Nanobody design against a thioesterase domain

The target is a thioesterase domain-containing protein. Its binding site combines helices, strands and loops, with many hydrophobic side chains and a few charged ones.

Target sequence: MIHLRKEVTPEYLNGLGKEFLPELLNVEIVSLEEGRLTGSMEISHFHMAPNGYLHAASIIALADTCCGYGTAAHLPEGALGFTTIELKSNHLSTQRDGKILCVSTAQHIGRTTQVWDAIVTSAETGKKIAMFRCTQMILWPKN

Starting nanobody: QVQLQESGGGLVQAGGSLRLSCAASGNTSSRSPVGWYRQAPGKEREFVAAIIIYGLLTYADSVKGRFTISRDNAKNTVYLQMNSLKPEDTAVYYCASELEEYWGQGTQVTVSS

The predicted pose of the binder on its target:
């Protein structure tokens, strides 16, 4: 069975993002448990699209980070890593300031693939902002 | 191109320790996965330990608690600290990087009883 790796904590994951896209975009990992990860993003001007609302890619960056970190935390023994082979995001609403939350959940944790969903909501109102799914290919040593 | 050079092998008595080094040169990345593998005479090469994505560590069951993998990014070197060595650890040890695209030449570890 594939379980949450004990050495992976929100603190560890937040350290990984320093000097990279998660830090640039104000992504913070809030909690992590088996099959589930919560992150947040404090909205700033640089998250906006020119129409004055959240750029879809800002929302995707939060969701993709939460799913990718979830995948890393649940890598099977012997695996080298993973790569995202597909993602899809459906954008249902937006927000101009404040904070958004992302809850990622594992839908399938296998030896060769993992599938993660993410739901992005307003921290202030609970309004659903986006639905996201990605498929991760698990990378293994060659013969 | 990446070149990997193992060192630190040798003869040691059971219960002893050795530290292997894997020095990388060329177009390397301090964040690429790097692993140790070993091959005993007449056997298939087997996984030993690796530093994988996001700096996570993974070990073969046979070496957990006895071996520790680490990386010194300033020196582009990955280490395998081998403690409590057993005769069955005798093998040629190889390091590999970038999803095993590049391999070193190997270093012999011999553990006498």
């Amino acid at each position: 069975m594939i379980h949450l790796r004990k050495e992976v904590t929100p603190e560890y994951l937040n350290g990984l993002g320093k000097e990279f896209l998660p830090e640039l975009l104000n992504v913070e990992i809030v909690s992590l448990e088996e099959g589930r990860l919560t992150g947040s993003m404090e909205i700033s001007h640089f998250h906006m699209a020119p129409n004055g609302y959240l750029h879809a890619a800002s929302i995707i960056a939060l969701a993709d980070t939460c799913c990718g970190y979830g995948t890393a935390a649940h890598l099977p023994e012997g695996a080298l890593g993973f790569t995202t082979i597909e993602l899809k995001s459906n954008h249902l609403s937006t927000q101009r300031d404040g904070k958004i939350l992302c809850v990622s959940t594992a839908q399938h944790i296998g030896r060769t693939t993992q599938v993660w969903d993410a739901i992005v909501t307003s921290a202030e109102t609970g309004k659903k902002i986006a639905m996201f799914r990605c498929t991760q290919m698990i990378l293994w040593p060659k013969n | 191109q990446v070149q990997l050079q193992e060192s630190g092998g040798g003869l040691v008595q059971a219960g002893g320790s050795l530290r292997l080094s894997c020095a990388a040169s060329g177009n390397t990345s301090s964040r690429s996965p790097v692993g140790w593998y070993r091959q005993a005479p007449g056997k298939e090469r087997e996984f030993v330990a690796a530093i994988i994505i996001y700096g996570l560590l993974t070990y073969a069951d046979s070496v957990k608690g006895r071996f520790t993998i680490s990386r010194d990014n300033a020196k582009n070197t990955v280490y395998l600290q081998m403690n409590s060595l057993k005769p069955e650890d005798t093998a040629v040890y190889y390091c590999a990087s970038e999803l095993e695209e590049y391999w070193g030449q190997g270093t012999q570890v011999t553990v006498s009883s």

Numbering runs sequentially along each chain, without an antibody scheme. All structures and binding effects here are computed, not measured. Each design mutates the best design so far and is compared with it.

Q: Are L57P, Y59D and L99I together favourable or unfavourable for binding?

A: Predicted to be unfavourable, with no reliable pose. In CDR2, Leu57 makes a backbone hydrogen bond to target Arg5 and Tyr59 grazes target Glu77, while CDR3's Leu99 rests on target Leu80 and Leu139. Proline may distort the backbone and aspartate may repel the glutamate, but the effects cannot be separated.

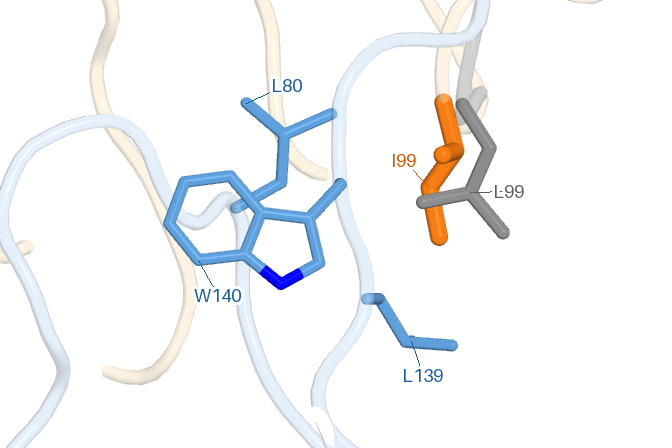
L99I near target Leu80, Leu139 and Trp140, with the old side chain gray, the new one orange and the target blue. Dashes in these pictures mark polar contacts in a single prediction; a bond that most other predictions lack is treated as absent in the text.

Q: What do I53L and Y54I do to affinity?

A: They are predicted to lower it, and the pose is uncertain. In CDR2, Ile53 pairs backbones with target Leu80 and contacts Gly81 and Phe82. Tyr54 makes a backbone hydrogen bond to target Tyr12 and nestles against Leu16, Tyr69, Ala72 and Phe82. Isoleucine probably cannot fill the ring's space.

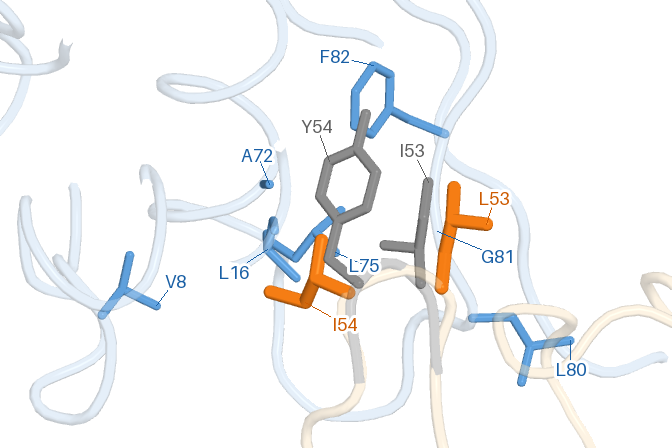
Y54I and I53L near target Leu16, Ala72, Leu80 and Phe82.

Q: If we introduce L57I and Y59F, should the binder improve?

A: No meaningful change is expected, so neither is kept. Ile57 preserves the backbone bond to target Arg5, and Phe59 gives up only a glancing contact with target Glu77. These CDR2 side chains seem to contribute little.

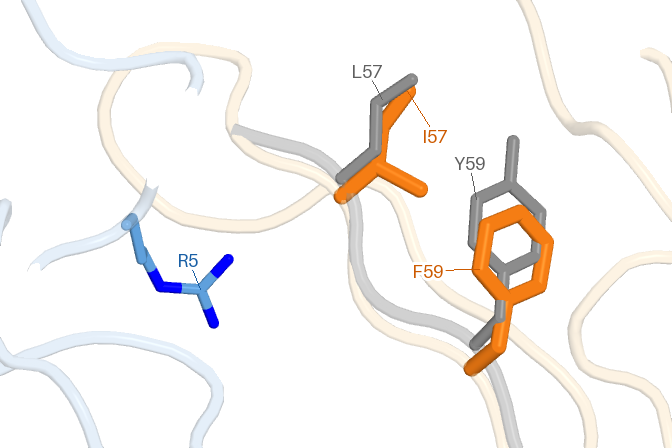
L57I and Y59F with target Arg5.

Q: Is E101N favourable or unfavourable?

A: Strongly favourable in the prediction, making this the best design so far. In CDR3, Glu101 has no stable contact, and Asn101 only brushes target Lys142. Elsewhere, framework Tyr37 gains a hydrogen bond to the backbone of target Gly78, and framework Phe47 settles on target Glu77 and Gly78. Binder Arg31 and Leu57 lose their holds on target Phe20 and Arg5, respectively. The benefit may be indirect, through reseating the framework.

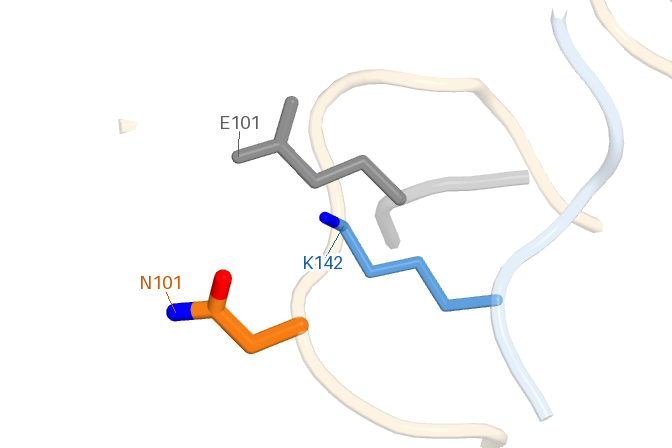
E101N beside target Lys142, with the old binder laid onto the new pose.

Q: How do I52Q and T58L affect affinity?

A: Predicted affinity falls. In CDR2, Gln52 keeps isoleucine's contact with target Leu80, reaches Leu75 and hydrogen-bonds to the Ala79 backbone. Leu58 leans on target Arg5, which threonine only skims. Binder Trp103 loses target Lys142, but the contacts do not clearly explain the decline.

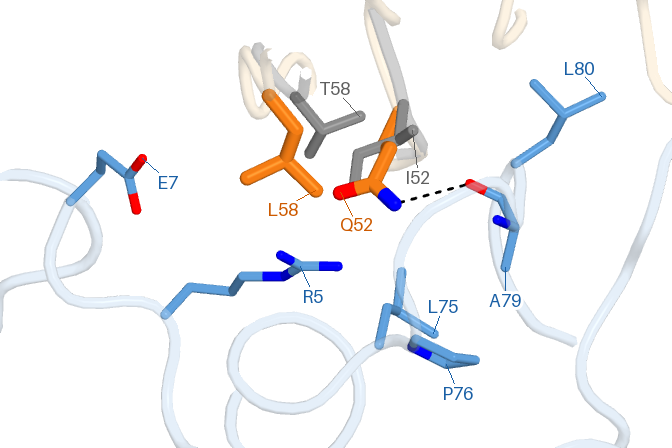
I52Q and T58L near target Arg5, Leu75, Ala79 and Leu80.

Q: Should I53V and G55A improve the binder?

A: No, expect a large decline. In CDR2, the shorter Val53 keeps the backbone pairing but no longer reaches target Phe82. Ala55, like glycine, only grazes target Tyr12. The framework's contacts from Tyr37 to target Gly78 and from Phe47 to target Glu77 also go. Lost hydrophobic packing may contribute, though neither mutation is isolated.

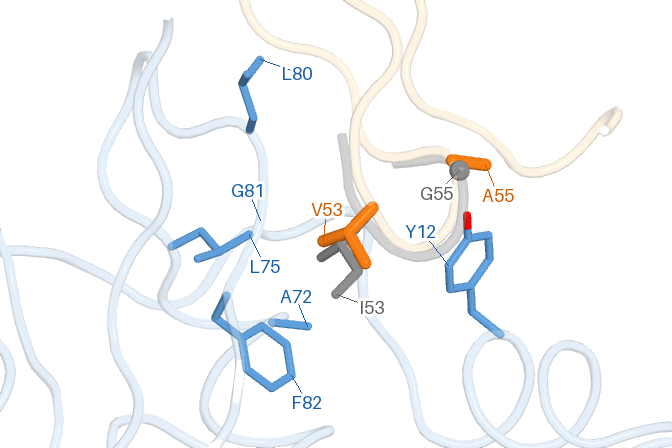
I53V and G55A near target Tyr12, Leu80, Gly81 and Phe82.

Q: Are I53D, Y54H and S97A favourable or unfavourable?

A: Predicted to be very unfavourable, with no trustworthy pose. CDR3's Ser97 has little contact to lose, just a touch on target Leu80. The likelier cost is putting charged and polar side chains where CDR2 meets the hydrophobic surface around target Phe82.

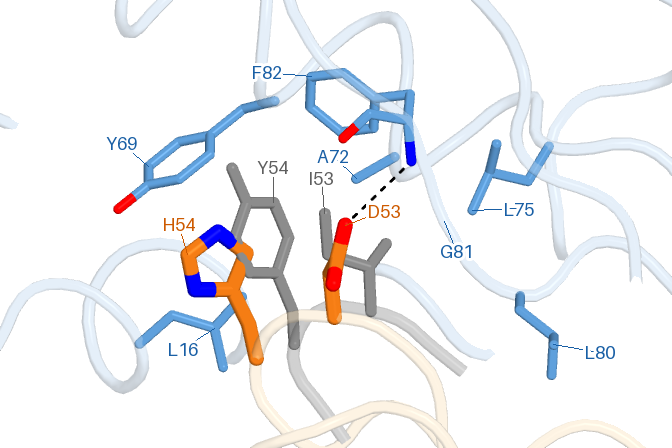
Y54H and I53D near target Leu16, Tyr69, Leu80 and Phe82.

Q: What does G55F alone do to affinity?

A: It sharply lowers predicted affinity. Phe55 makes no more contact with target Tyr12 than glycine does, and binder Trp103 loses target Asn143. In this setting, CDR2 may give up glycine's flexibility without finding a surface for the ring.

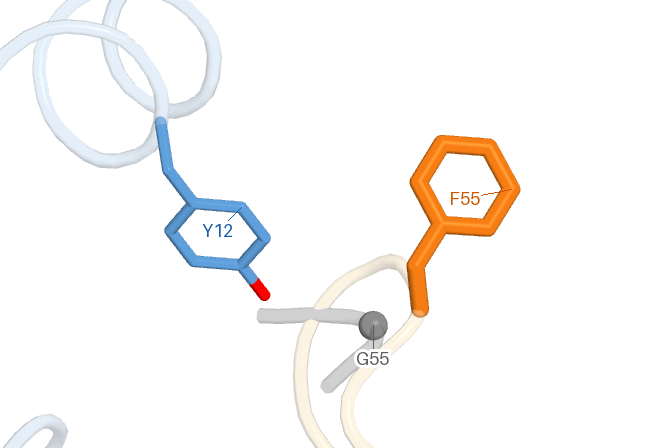
G55F beside target Tyr12.

Q: Should we expect improvement from S97W?

A: No, a decline is expected. Ser97 brushes target Leu80, whereas Trp97 finds no lasting partner. Binder Pro33 loses target Leu80, and the Tyr37 and Phe47 contacts with target Gly78 and Glu77 go. Framework Lys64 gains a salt bridge to target Glu77, but the bulky ring seems to unsettle the fit.

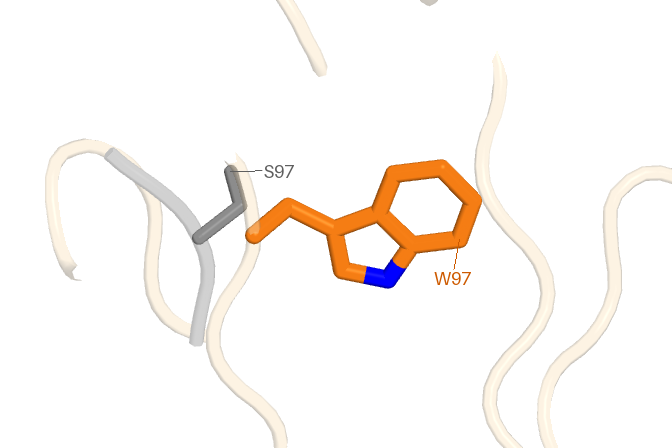
S97W, with the old binder laid onto the new pose and no target residue close enough to draw.

Q: Are R31L, P33I and I52W favourable or unfavourable?

A: Strongly unfavourable by prediction, and the pose is unresolved. CDR1's Arg31 only skims target Phe20, but its neighbour Pro33 and CDR2's Ile52 both rest on target Leu80. Enlarging both may overcrowd that leucine.

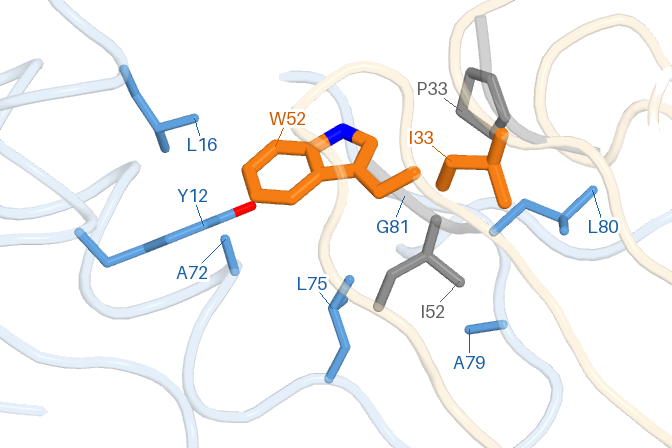
I52W and P33I near target Leu75, Ala79 and Leu80, with the variant laid onto the earlier pose.

Q: What happens to affinity with P33Q, L56F and T58G?

A: Predicted affinity drops steeply. Phe56 adds target Arg5 and Ala72 to leucine's contacts with Val8 and Tyr12. However, Gln33 mostly leaves target Leu80, Gly58 loses threonine's faint touch on target Arg5, and binder Tyr54 comes off target Phe82. The peripheral gains apparently cannot offset the central losses.

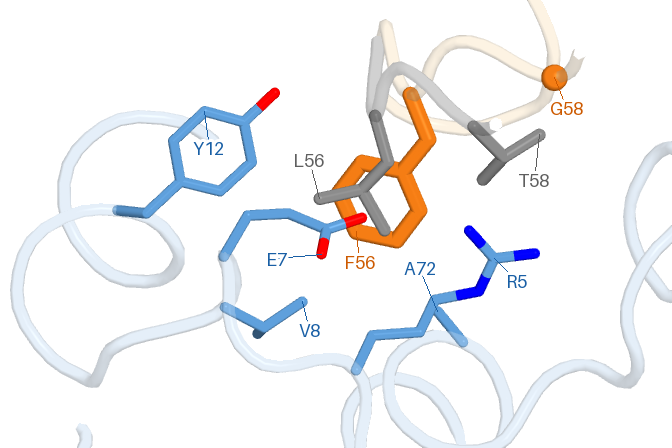
L56F and T58G near target Arg5, Val8, Tyr12 and Ala72.

Q: Would I52N and I53L improve the binder?

A: Expect little change, so neither is carried forward. Asn52 stays on target Leu80 and adds a hydrogen bond to the Ala79 backbone. Leu53 keeps the backbone pairing but trades packing on target Phe82 for Leu80. The pose shifts, with binder Tyr54 gaining contacts as the framework loses some. This tolerance of Leu53 points to Y54I as the likelier problem in their earlier pairing.

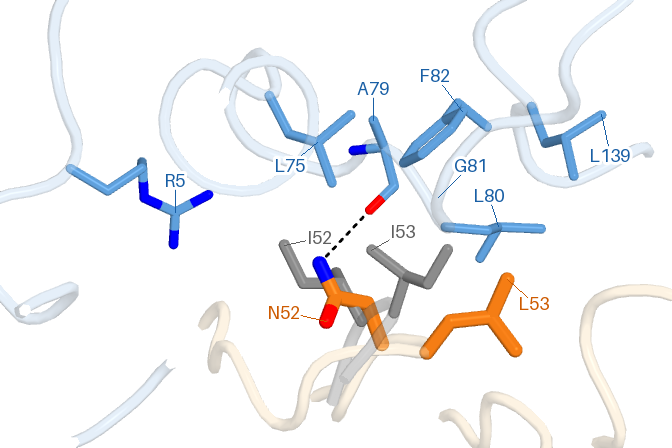
I53L and I52N near target Ala79, Leu80, Gly81 and Phe82.

Q: Are I52V and G55N favourable or unfavourable?

A: Markedly unfavourable, the prediction says. Val52 still contacts target Leu80, and Asn55 still only grazes target Tyr12. Binder Leu56 moves from target Val8 to Arg5, and the Tyr37 and Phe47 contacts with target Gly78 and Glu77 disappear, suggesting a less suitable seating of CDR2.

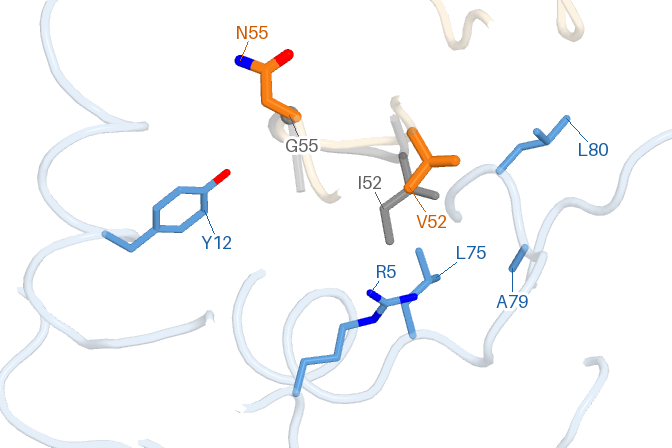
I52V and G55N near target Tyr12, Leu75 and Leu80.

Q: What do R31Q, Y54N and G55D do to affinity?

A: They greatly reduce predicted affinity. Gln31 and Asp55 lose faint contacts with target Phe20 and Tyr12. Asn54 touches target Tyr12 and Leu16 but lacks tyrosine's reach to Tyr69, Ala72 and Phe82. Binder Ile53 also loses its backbone pairing and packing, so the aromatic ring may help anchor its neighbour.

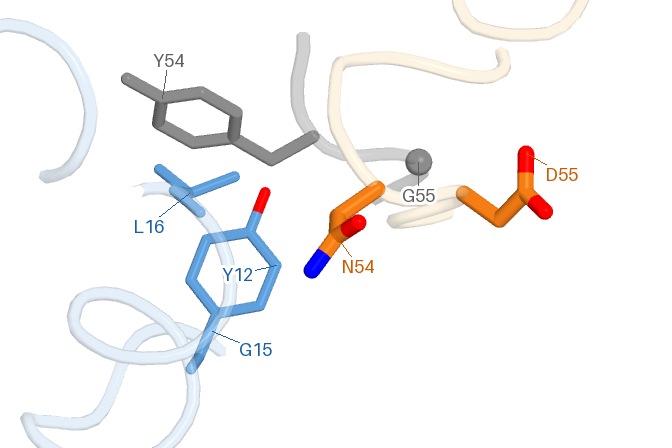
Y54N and G55D near target Tyr12, Gly15 and Leu16, with the old binder laid onto the new pose.

Q: Should T58S and L99F improve the binder?

A: Yes, improvement is expected, and this becomes the best design so far. CDR2's Ser58 hydrogen-bonds to target Arg5, which threonine merely brushes. In CDR3, neither Leu99 nor Phe99 holds a stable contact in this setting. The new bond is a plausible cause, although the mutations are not tested separately.

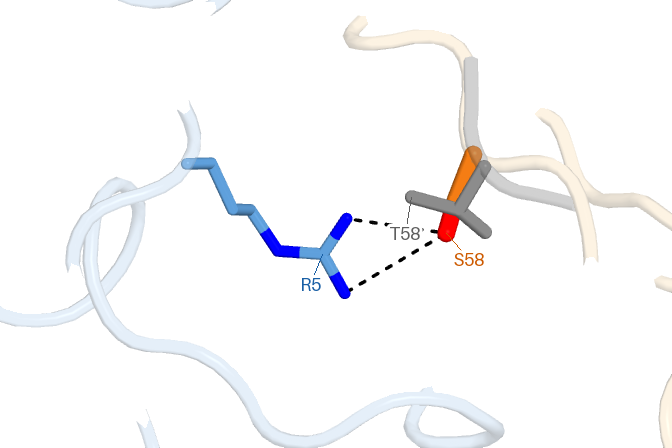
T58S beside target Arg5.

Q: Are I52M, G55F and E100G favourable or unfavourable?

A: Predicted to be favourable, and all three are kept. Flexible Met52 extends isoleucine's contact with target Leu80 to Leu75 and Ala79. Phe55 exchanges glycine's backbone bond to target Tyr12 for packing on Leu16. CDR3's Gly100 grazes target Lys142, where glutamate has no steady contact. Binder Ser58 switches its hydrogen bonding from target Arg5 to Glu77 and the Gly78 backbone. Since G55F alone is predicted to hurt an earlier design, its effect probably depends on the surrounding residues.

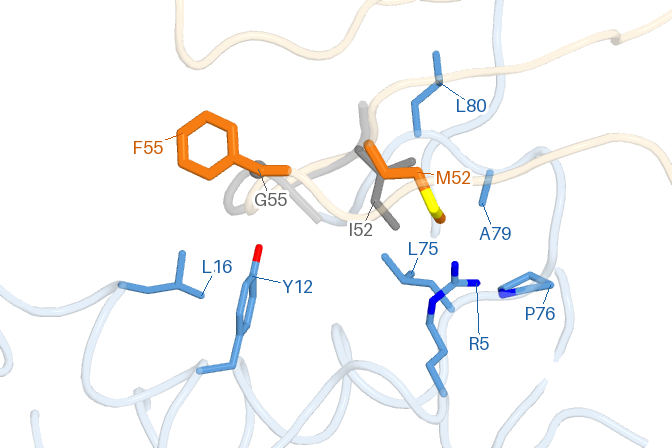
I52M and G55F near target Tyr12, Leu16, Leu75, Ala79 and Leu80.

This last design is the overall best, with a confidently modelled interface and predicted binding far better than the start. It carries I52M, G55F, T58S, L99F, E100G and E101N.

Final nanobody: QVQLQESGGGLVQAGGSLRLSCAASGNTSSRSPVGWYRQAPGKEREFVAAIMIYFLLSYADSVKGRFTISRDNAKNTVYLQMNSLKPEDTAVYYCASEFGNYWGQGTQVTVSS

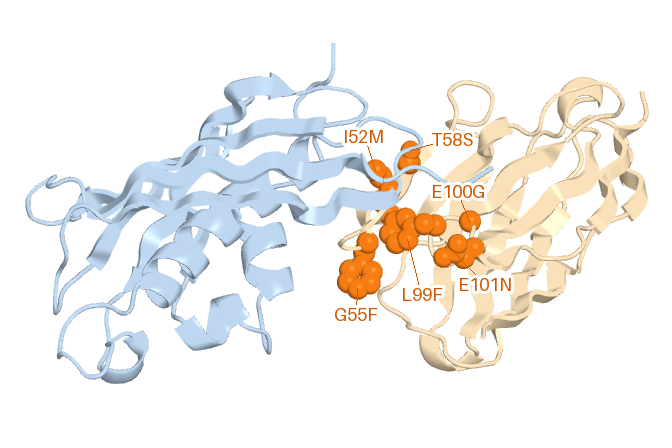
The final complex, with the target pale blue, the binder pale orange and the changed side chains as orange spheres.

The predictions favour an interface centred on CDR2. Position 53 wants isoleucine, or perhaps leucine, pairing backbones with target Leu80, and position 54 wants tyrosine against target Leu16, Tyr69, Ala72 and Phe82. Binder Pro33, Met52 and Phe99 supply hydrophobic cover for target Leu80, while binder Leu56 covers target Val8 and Tyr12. At the edges, the predictions favour a small hydrogen-bonding residue at 58 and neutral asparagine at 101, which ends up bonded to target Lys142. They argue against smaller or more polar residues at 53 and 54, tryptophan at 97 and crowding around target Leu80. Replacing Gly55 is risky, with phenylalanine favoured only in a combination where it reaches target Leu16.